Biochemist: The target is N(4)-acetylcytidine amidohydrolase from Shewanella sp.: MLTKITFFERFEQDILSGAKTITLRDEAESHVFAGQILPVSTFEDDRWFCDIEVIEVVPVLFSELTEQHAAQENMTLPELRRVIQEIYPGLEQLFQIRFCLVQ

The starting antibody Fv, numbered sequentially along each chain, is: VH: QLQLQESGPGLVKPSETLTLTCTVSGGSITTSSADWVWIRQPPGKGLEWIGHISYDGDTNYNPSLKSRVTVSVDTSKNQFSLKLNSVAATDTALYYCARLYYVFDDNPKLIWGQGTLVTVSS VL: QSALTQPASVSGSPGQSITISCTGTSSDIGGSNGVSWYQQHPGKAPELMIYKVNLRPSGVSDRFSGSKSGNTASLTISGLQAEDEADYYCSSYGSGGTLVFGGGTKLTVL

All the structures and binding effects we discuss are predicted, not measured.

For the first round, true or false: heavy-chain G27D would outperform the starting design in binding the target.

Structural biologist: False, they are predicted to tie, so the starting design remains the current lead. The CDR-H1 glycine only grazes target R82. Aspartate forms a salt bridge with it but also sits near target E79, so repulsion may cancel the gain.

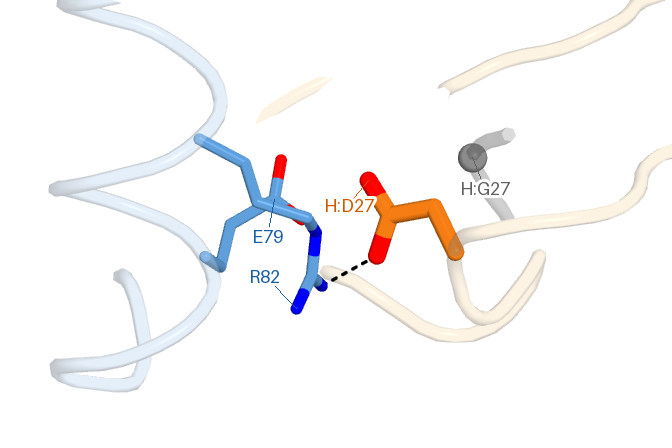
Heavy-chain G27D, with the old residue gray, the new one orange, and target E79 and R82 blue. The close-ups each come from a single predicted structure, whose polar contacts are dashed; only those that persist from model to model count as bonds in the text.

Biochemist: Is heavy-chain F104W with light-chain L55W an improvement over the current lead?

Structural biologist: No, it's predicted to be on par. In CDR-H3, tryptophan keeps phenylalanine's contacts with target L24, R25, Y88 and L94 and adds D26, E73 and I84. The CDR-L2 tryptophan lies against target L2, A28 and E29, where leucine made little contact. The extra bulk brings no evident benefit.

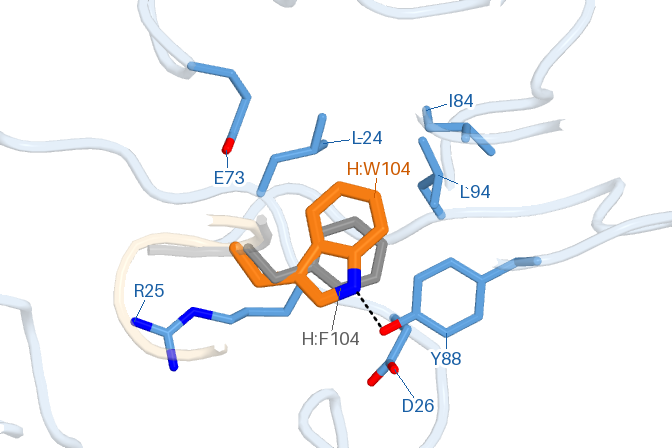
Heavy-chain F104W among target L24, R25, I84, Y88 and L94.

Biochemist: Would heavy-chain Y101R hurt binding?

Structural biologist: Probably, the predictions suggest, so it is dropped. This CDR-H3 tyrosine rests against target V83, E86 and I87 and hydrogen-bonds to E86. Arginine keeps only V83, and its new salt bridge to target E79 may not repay the loss of the ring.

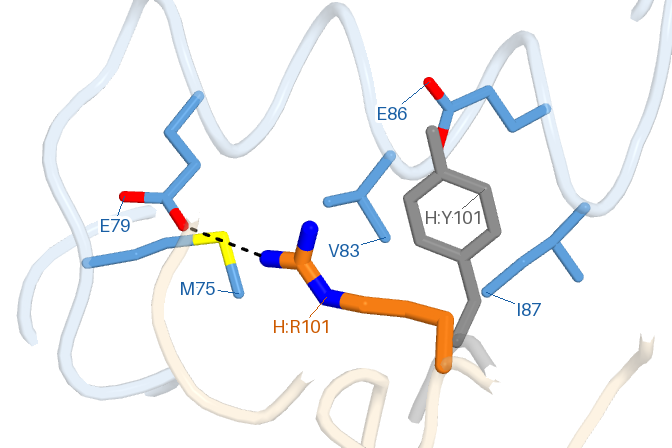
Heavy-chain Y101R with target E79, V83, E86 and I87.

Biochemist: Would light-chain G94Y and S95N make it bind any differently?

Structural biologist: No, essentially no difference is expected. The original CDR-L3 residues skim target E44, and the serine also D45. Tyrosine finds no stable partner and asparagine only brushes E44, which may explain why.

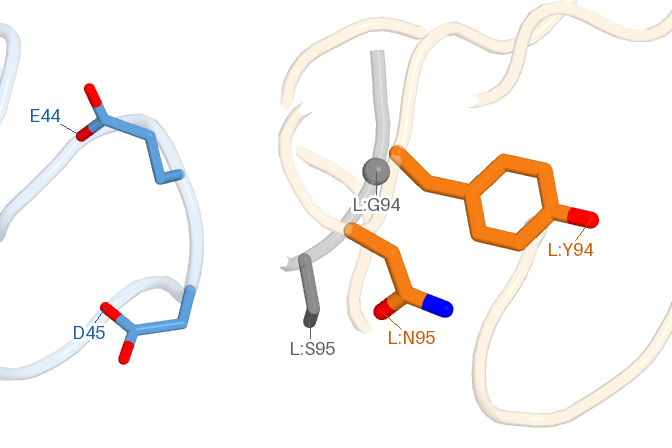
Light-chain G94Y and S95N near target E44 and D45.

Biochemist: True or false: heavy-chain Y102D with light-chain G34E would outperform the current lead.

Structural biologist: False, it is predicted to underperform. The CDR-H3 tyrosine lies against target F8 and R10, while aspartate keeps F8 and forms a salt bridge with R10. The CDR-L1 glutamate meets target F43, which glycine hardly reached. However, heavy-chain F104 loses its hold on target R25, a possible cost that I can't assign to either change.

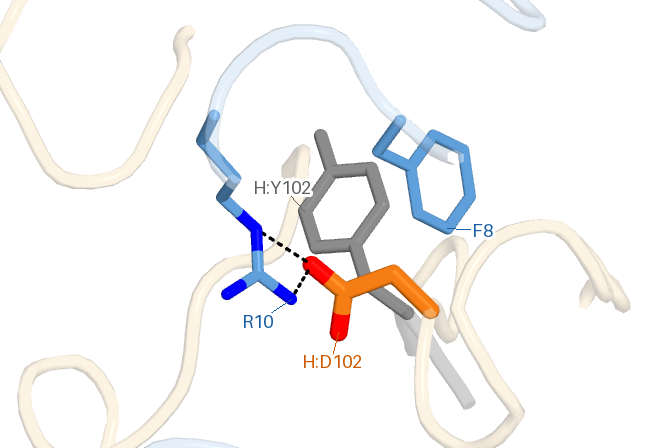
Heavy-chain Y102D beside target F8 and R10.

Biochemist: Are heavy-chain D106I and K109I together an improvement?

Structural biologist: No, they come out level in the predictions. At CDR-H3 position 106, isoleucine gives up a hydrogen bond to target T6 and a salt bridge to R25, but packs against R25 and removes a negative charge near target E29. Those effects may balance. Heavy-chain 109 touches target I87 either way.

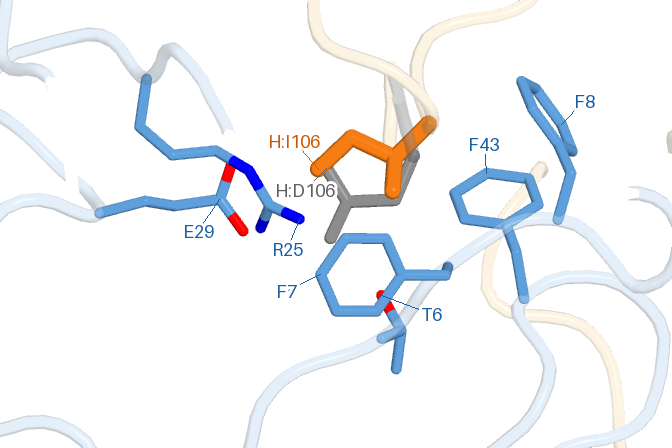
Heavy-chain D106I with target T6, F7, R25, E29 and F43.

Biochemist: Would heavy-chain V103F with light-chain G94A hurt binding?

Structural biologist: No, the pair is predicted to help, and this becomes the current lead. The CDR-H3 valine touched only target I87, whereas phenylalanine spans a hydrophobic patch of M75, V83 and I87. The light-chain alanine, like glycine, just grazes target E44. Better packing is plausible, but this round doesn't separate the changes.

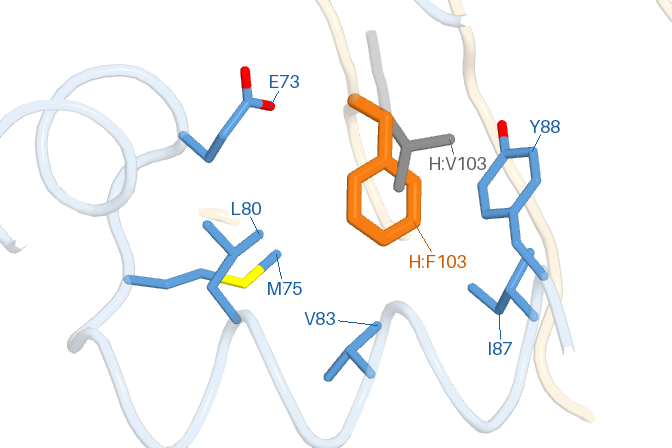
Heavy-chain V103F near target M75, V83 and I87.

Biochemist: Would heavy-chain F103I leave it binding any differently?

Structural biologist: Yes, slightly more strongly by prediction, so isoleucine is carried forward. It retains only target I87, while neighbouring heavy-chain F104 trades packing against target E73 for I84. The contacts don't readily explain the gain, but covering the whole patch appears unnecessary.

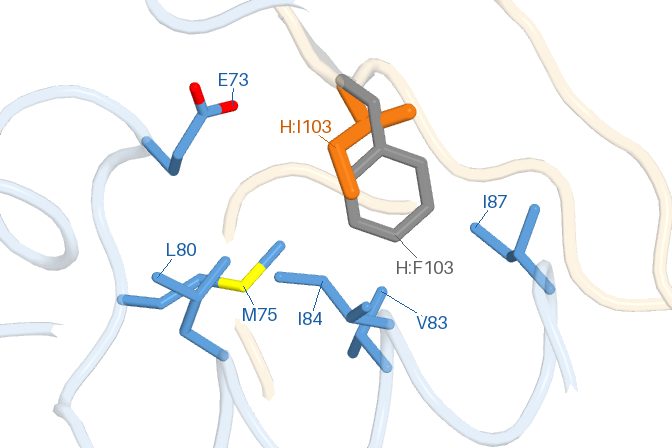
Heavy-chain F103I with target M75, V83, I84 and I87.

Biochemist: True or false: heavy-chain D105N would beat the current lead.

Structural biologist: False, it is expected to bind more weakly. Asparagine preserves this CDR-H3 residue's contacts with target F7, F8, F11 and T23, and adds a hydrogen bond to the Q72 backbone. But the salt bridge to target K20 becomes a hydrogen bond, suggesting that the negative charge matters, even with target E73 nearby.

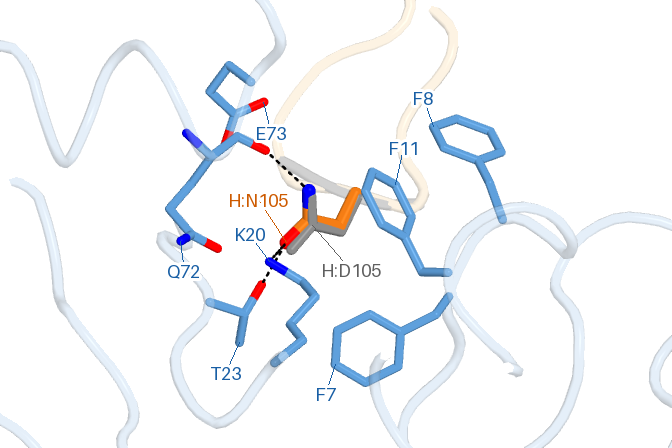
Heavy-chain D105N among target F7, F8, F11, K20, T23 and Q72.

Biochemist: Do light-chain N33E and L55E improve on the current lead?

Structural biologist: No, they're a predicted step backward. In CDR-L1, glutamate forms a salt bridge with target K4 but loses asparagine's hydrogen bond to D46. In CDR-L2, leucine's packing against target A28 and E29 gives way to a negative charge near D26. Both sites have acidic neighbours, so either change could be responsible.

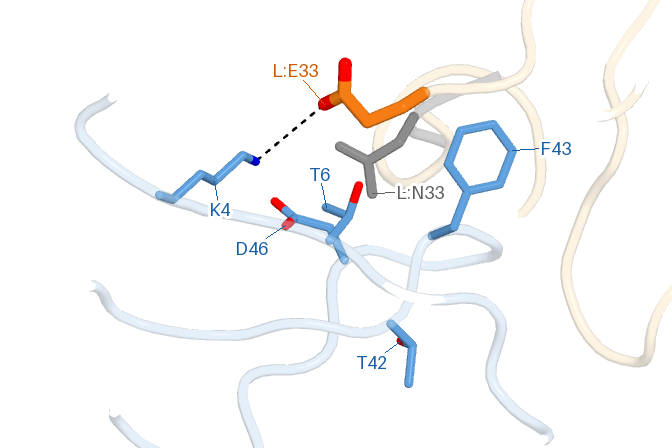
Light-chain N33E beside target K4, F43 and D46.

Biochemist: Would heavy-chain T31Y with light-chain K52D hurt binding?

Structural biologist: Yes, it's predicted to hurt. The CDR-H1 tyrosine keeps threonine's hydrogen bond to target E79 and adds contact with M75. The CDR-L2 aspartate still touches target F43 but forfeits lysine's salt bridge to E29. That loss is a plausible cause, though it isn't isolated here.

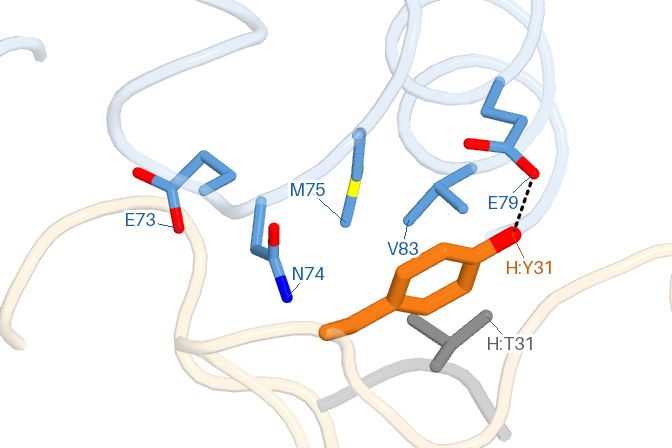
Heavy-chain T31Y near target N74, M75 and E79.

Biochemist: Would heavy-chain P108Y with light-chain G31A make any difference?

Structural biologist: Yes, modelled binding is stronger, and both join the current lead. The CDR-L1 alanine keeps glycine's backbone hydrogen bond to target D46 and adds packing against D45. In CDR-H3, proline touched target F8 and F43, while tyrosine touches only F43. The added methyl group may help, or the heavy-chain loop may sit better without proline.

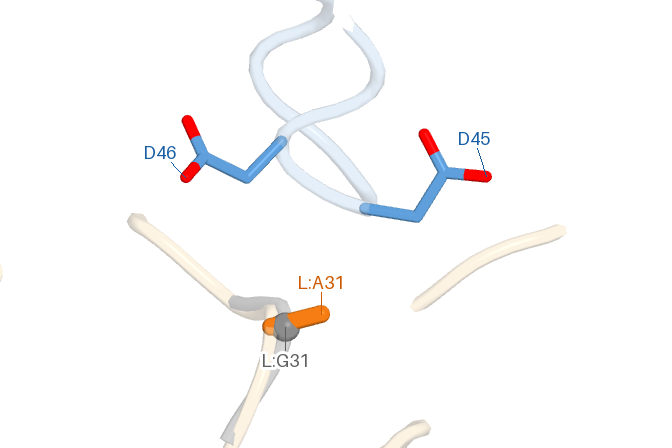
Light-chain G31A beside target D45 and D46.

Biochemist: True or false: heavy-chain D56R would outperform the current lead.

Structural biologist: False, it is computed to underperform. Neither residue at this CDR-H2 position holds a lasting contact with the target, so there is no direct explanation. Elsewhere, heavy-chain T31 loses its hydrogen bond to target E79, and heavy-chain F104 its packing against target R25, so the effect may be indirect.

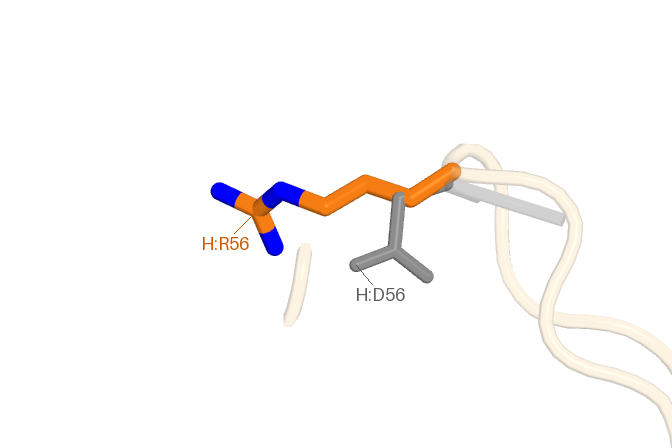
Heavy-chain D56R, with the old binder overlaid on the new pose and no target residue close enough to draw.

Biochemist: Is combining heavy-chain D105N and D106I an improvement?

Structural biologist: No, it's predicted to be a large step backward. Much of the packing survives, but the salt bridges to target K20 and R25 both disappear. Heavy-chain D106I was tolerated alongside K109I while D105 was present, so losing both charges may be especially costly, although the lead has also changed since then.

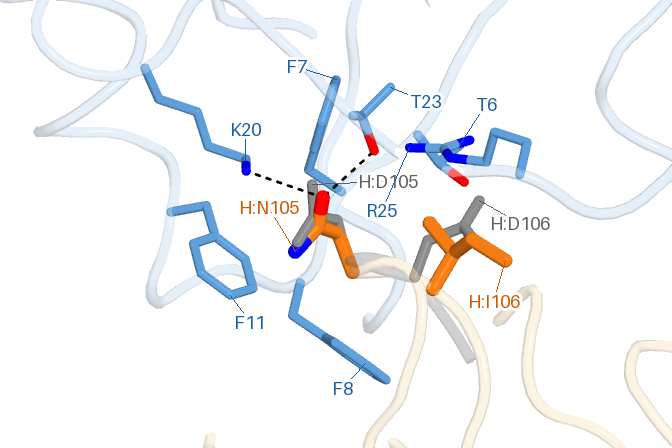
Heavy-chain D105N and D106I with target T6, F7, K20, T23 and R25.

Biochemist: Would heavy-chain D106S with light-chain A31G hurt binding?

Structural biologist: Yes, weaker binding is expected, so neither is kept. Serine replaces the salt bridge to target R25 with a hydrogen bond and loses target T6. Glycine keeps its backbone bond to target D46 but gives up the packing against D45. Either loss could contribute.

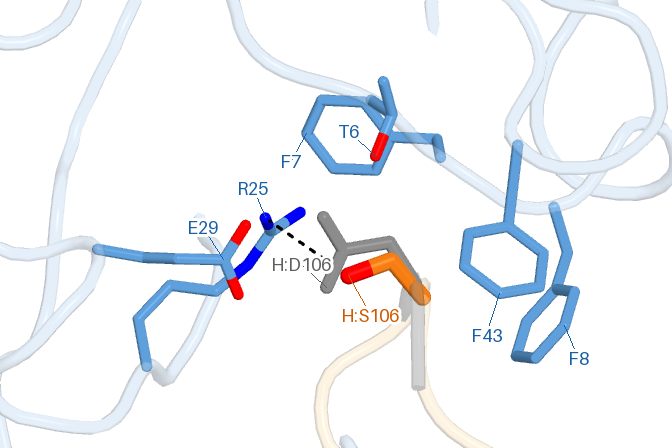
Heavy-chain D106S with target T6, R25, E29 and F43.

Biochemist: Which design is best overall?

Structural biologist: The one carrying heavy-chain V103I and P108Y with light-chain G31A and G94A, which is predicted to bind far better than the start: VH: QLQLQESGPGLVKPSETLTLTCTVSGGSITTSSADWVWIRQPPGKGLEWIGHISYDGDTNYNPSLKSRVTVSVDTSKNQFSLKLNSVAATDTALYYCARLYYIFDDNYKLIWGQGTLVTVSS VL: QSALTQPASVSGSPGQSITISCTGTSSDIGASNGVSWYQQHPGKAPELMIYKVNLRPSGVSDRFSGSKSGNTASLTISGLQAEDEADYYCSSYASGGTLVFGGGTKLTVL

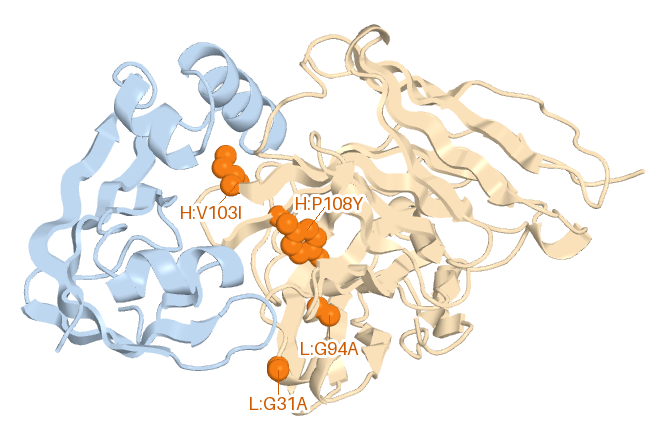
The final complex, with the target pale blue, the binder pale orange and the side chains that differ from the start as orange spheres.

Biochemist: So what does this target want from a binder?

Structural biologist: The predictions favor an interface centred on heavy-chain CDR-H3, combining hydrophobic packing with well-placed acids. Aspartate at heavy-chain 105, facing target K20, has the clearest support. Aspartate at heavy-chain 106 pairs with target R25, though isoleucine can be tolerated. Around them, heavy-chain 101 probably prefers tyrosine against target V83 and E86, heavy-chain 103 slightly prefers isoleucine to phenylalanine against target I87, and heavy-chain 104 sets an aromatic ring against target L24, Y88 and L94.

They also favor keeping light-chain N33 to hydrogen-bond with target K4 and D46, and light-chain K52 opposite target E29. Light-chain A31 and A94 and heavy-chain Y108 are supported only as parts of paired changes.

The predictions argue against neutralizing both heavy-chain D105 and D106, and against arginine at heavy-chain 56. Be wary of new light-chain acids too, since every pair containing one fares worse. And an added salt bridge or larger ring is no assurance of better predicted binding, especially when it displaces existing contacts.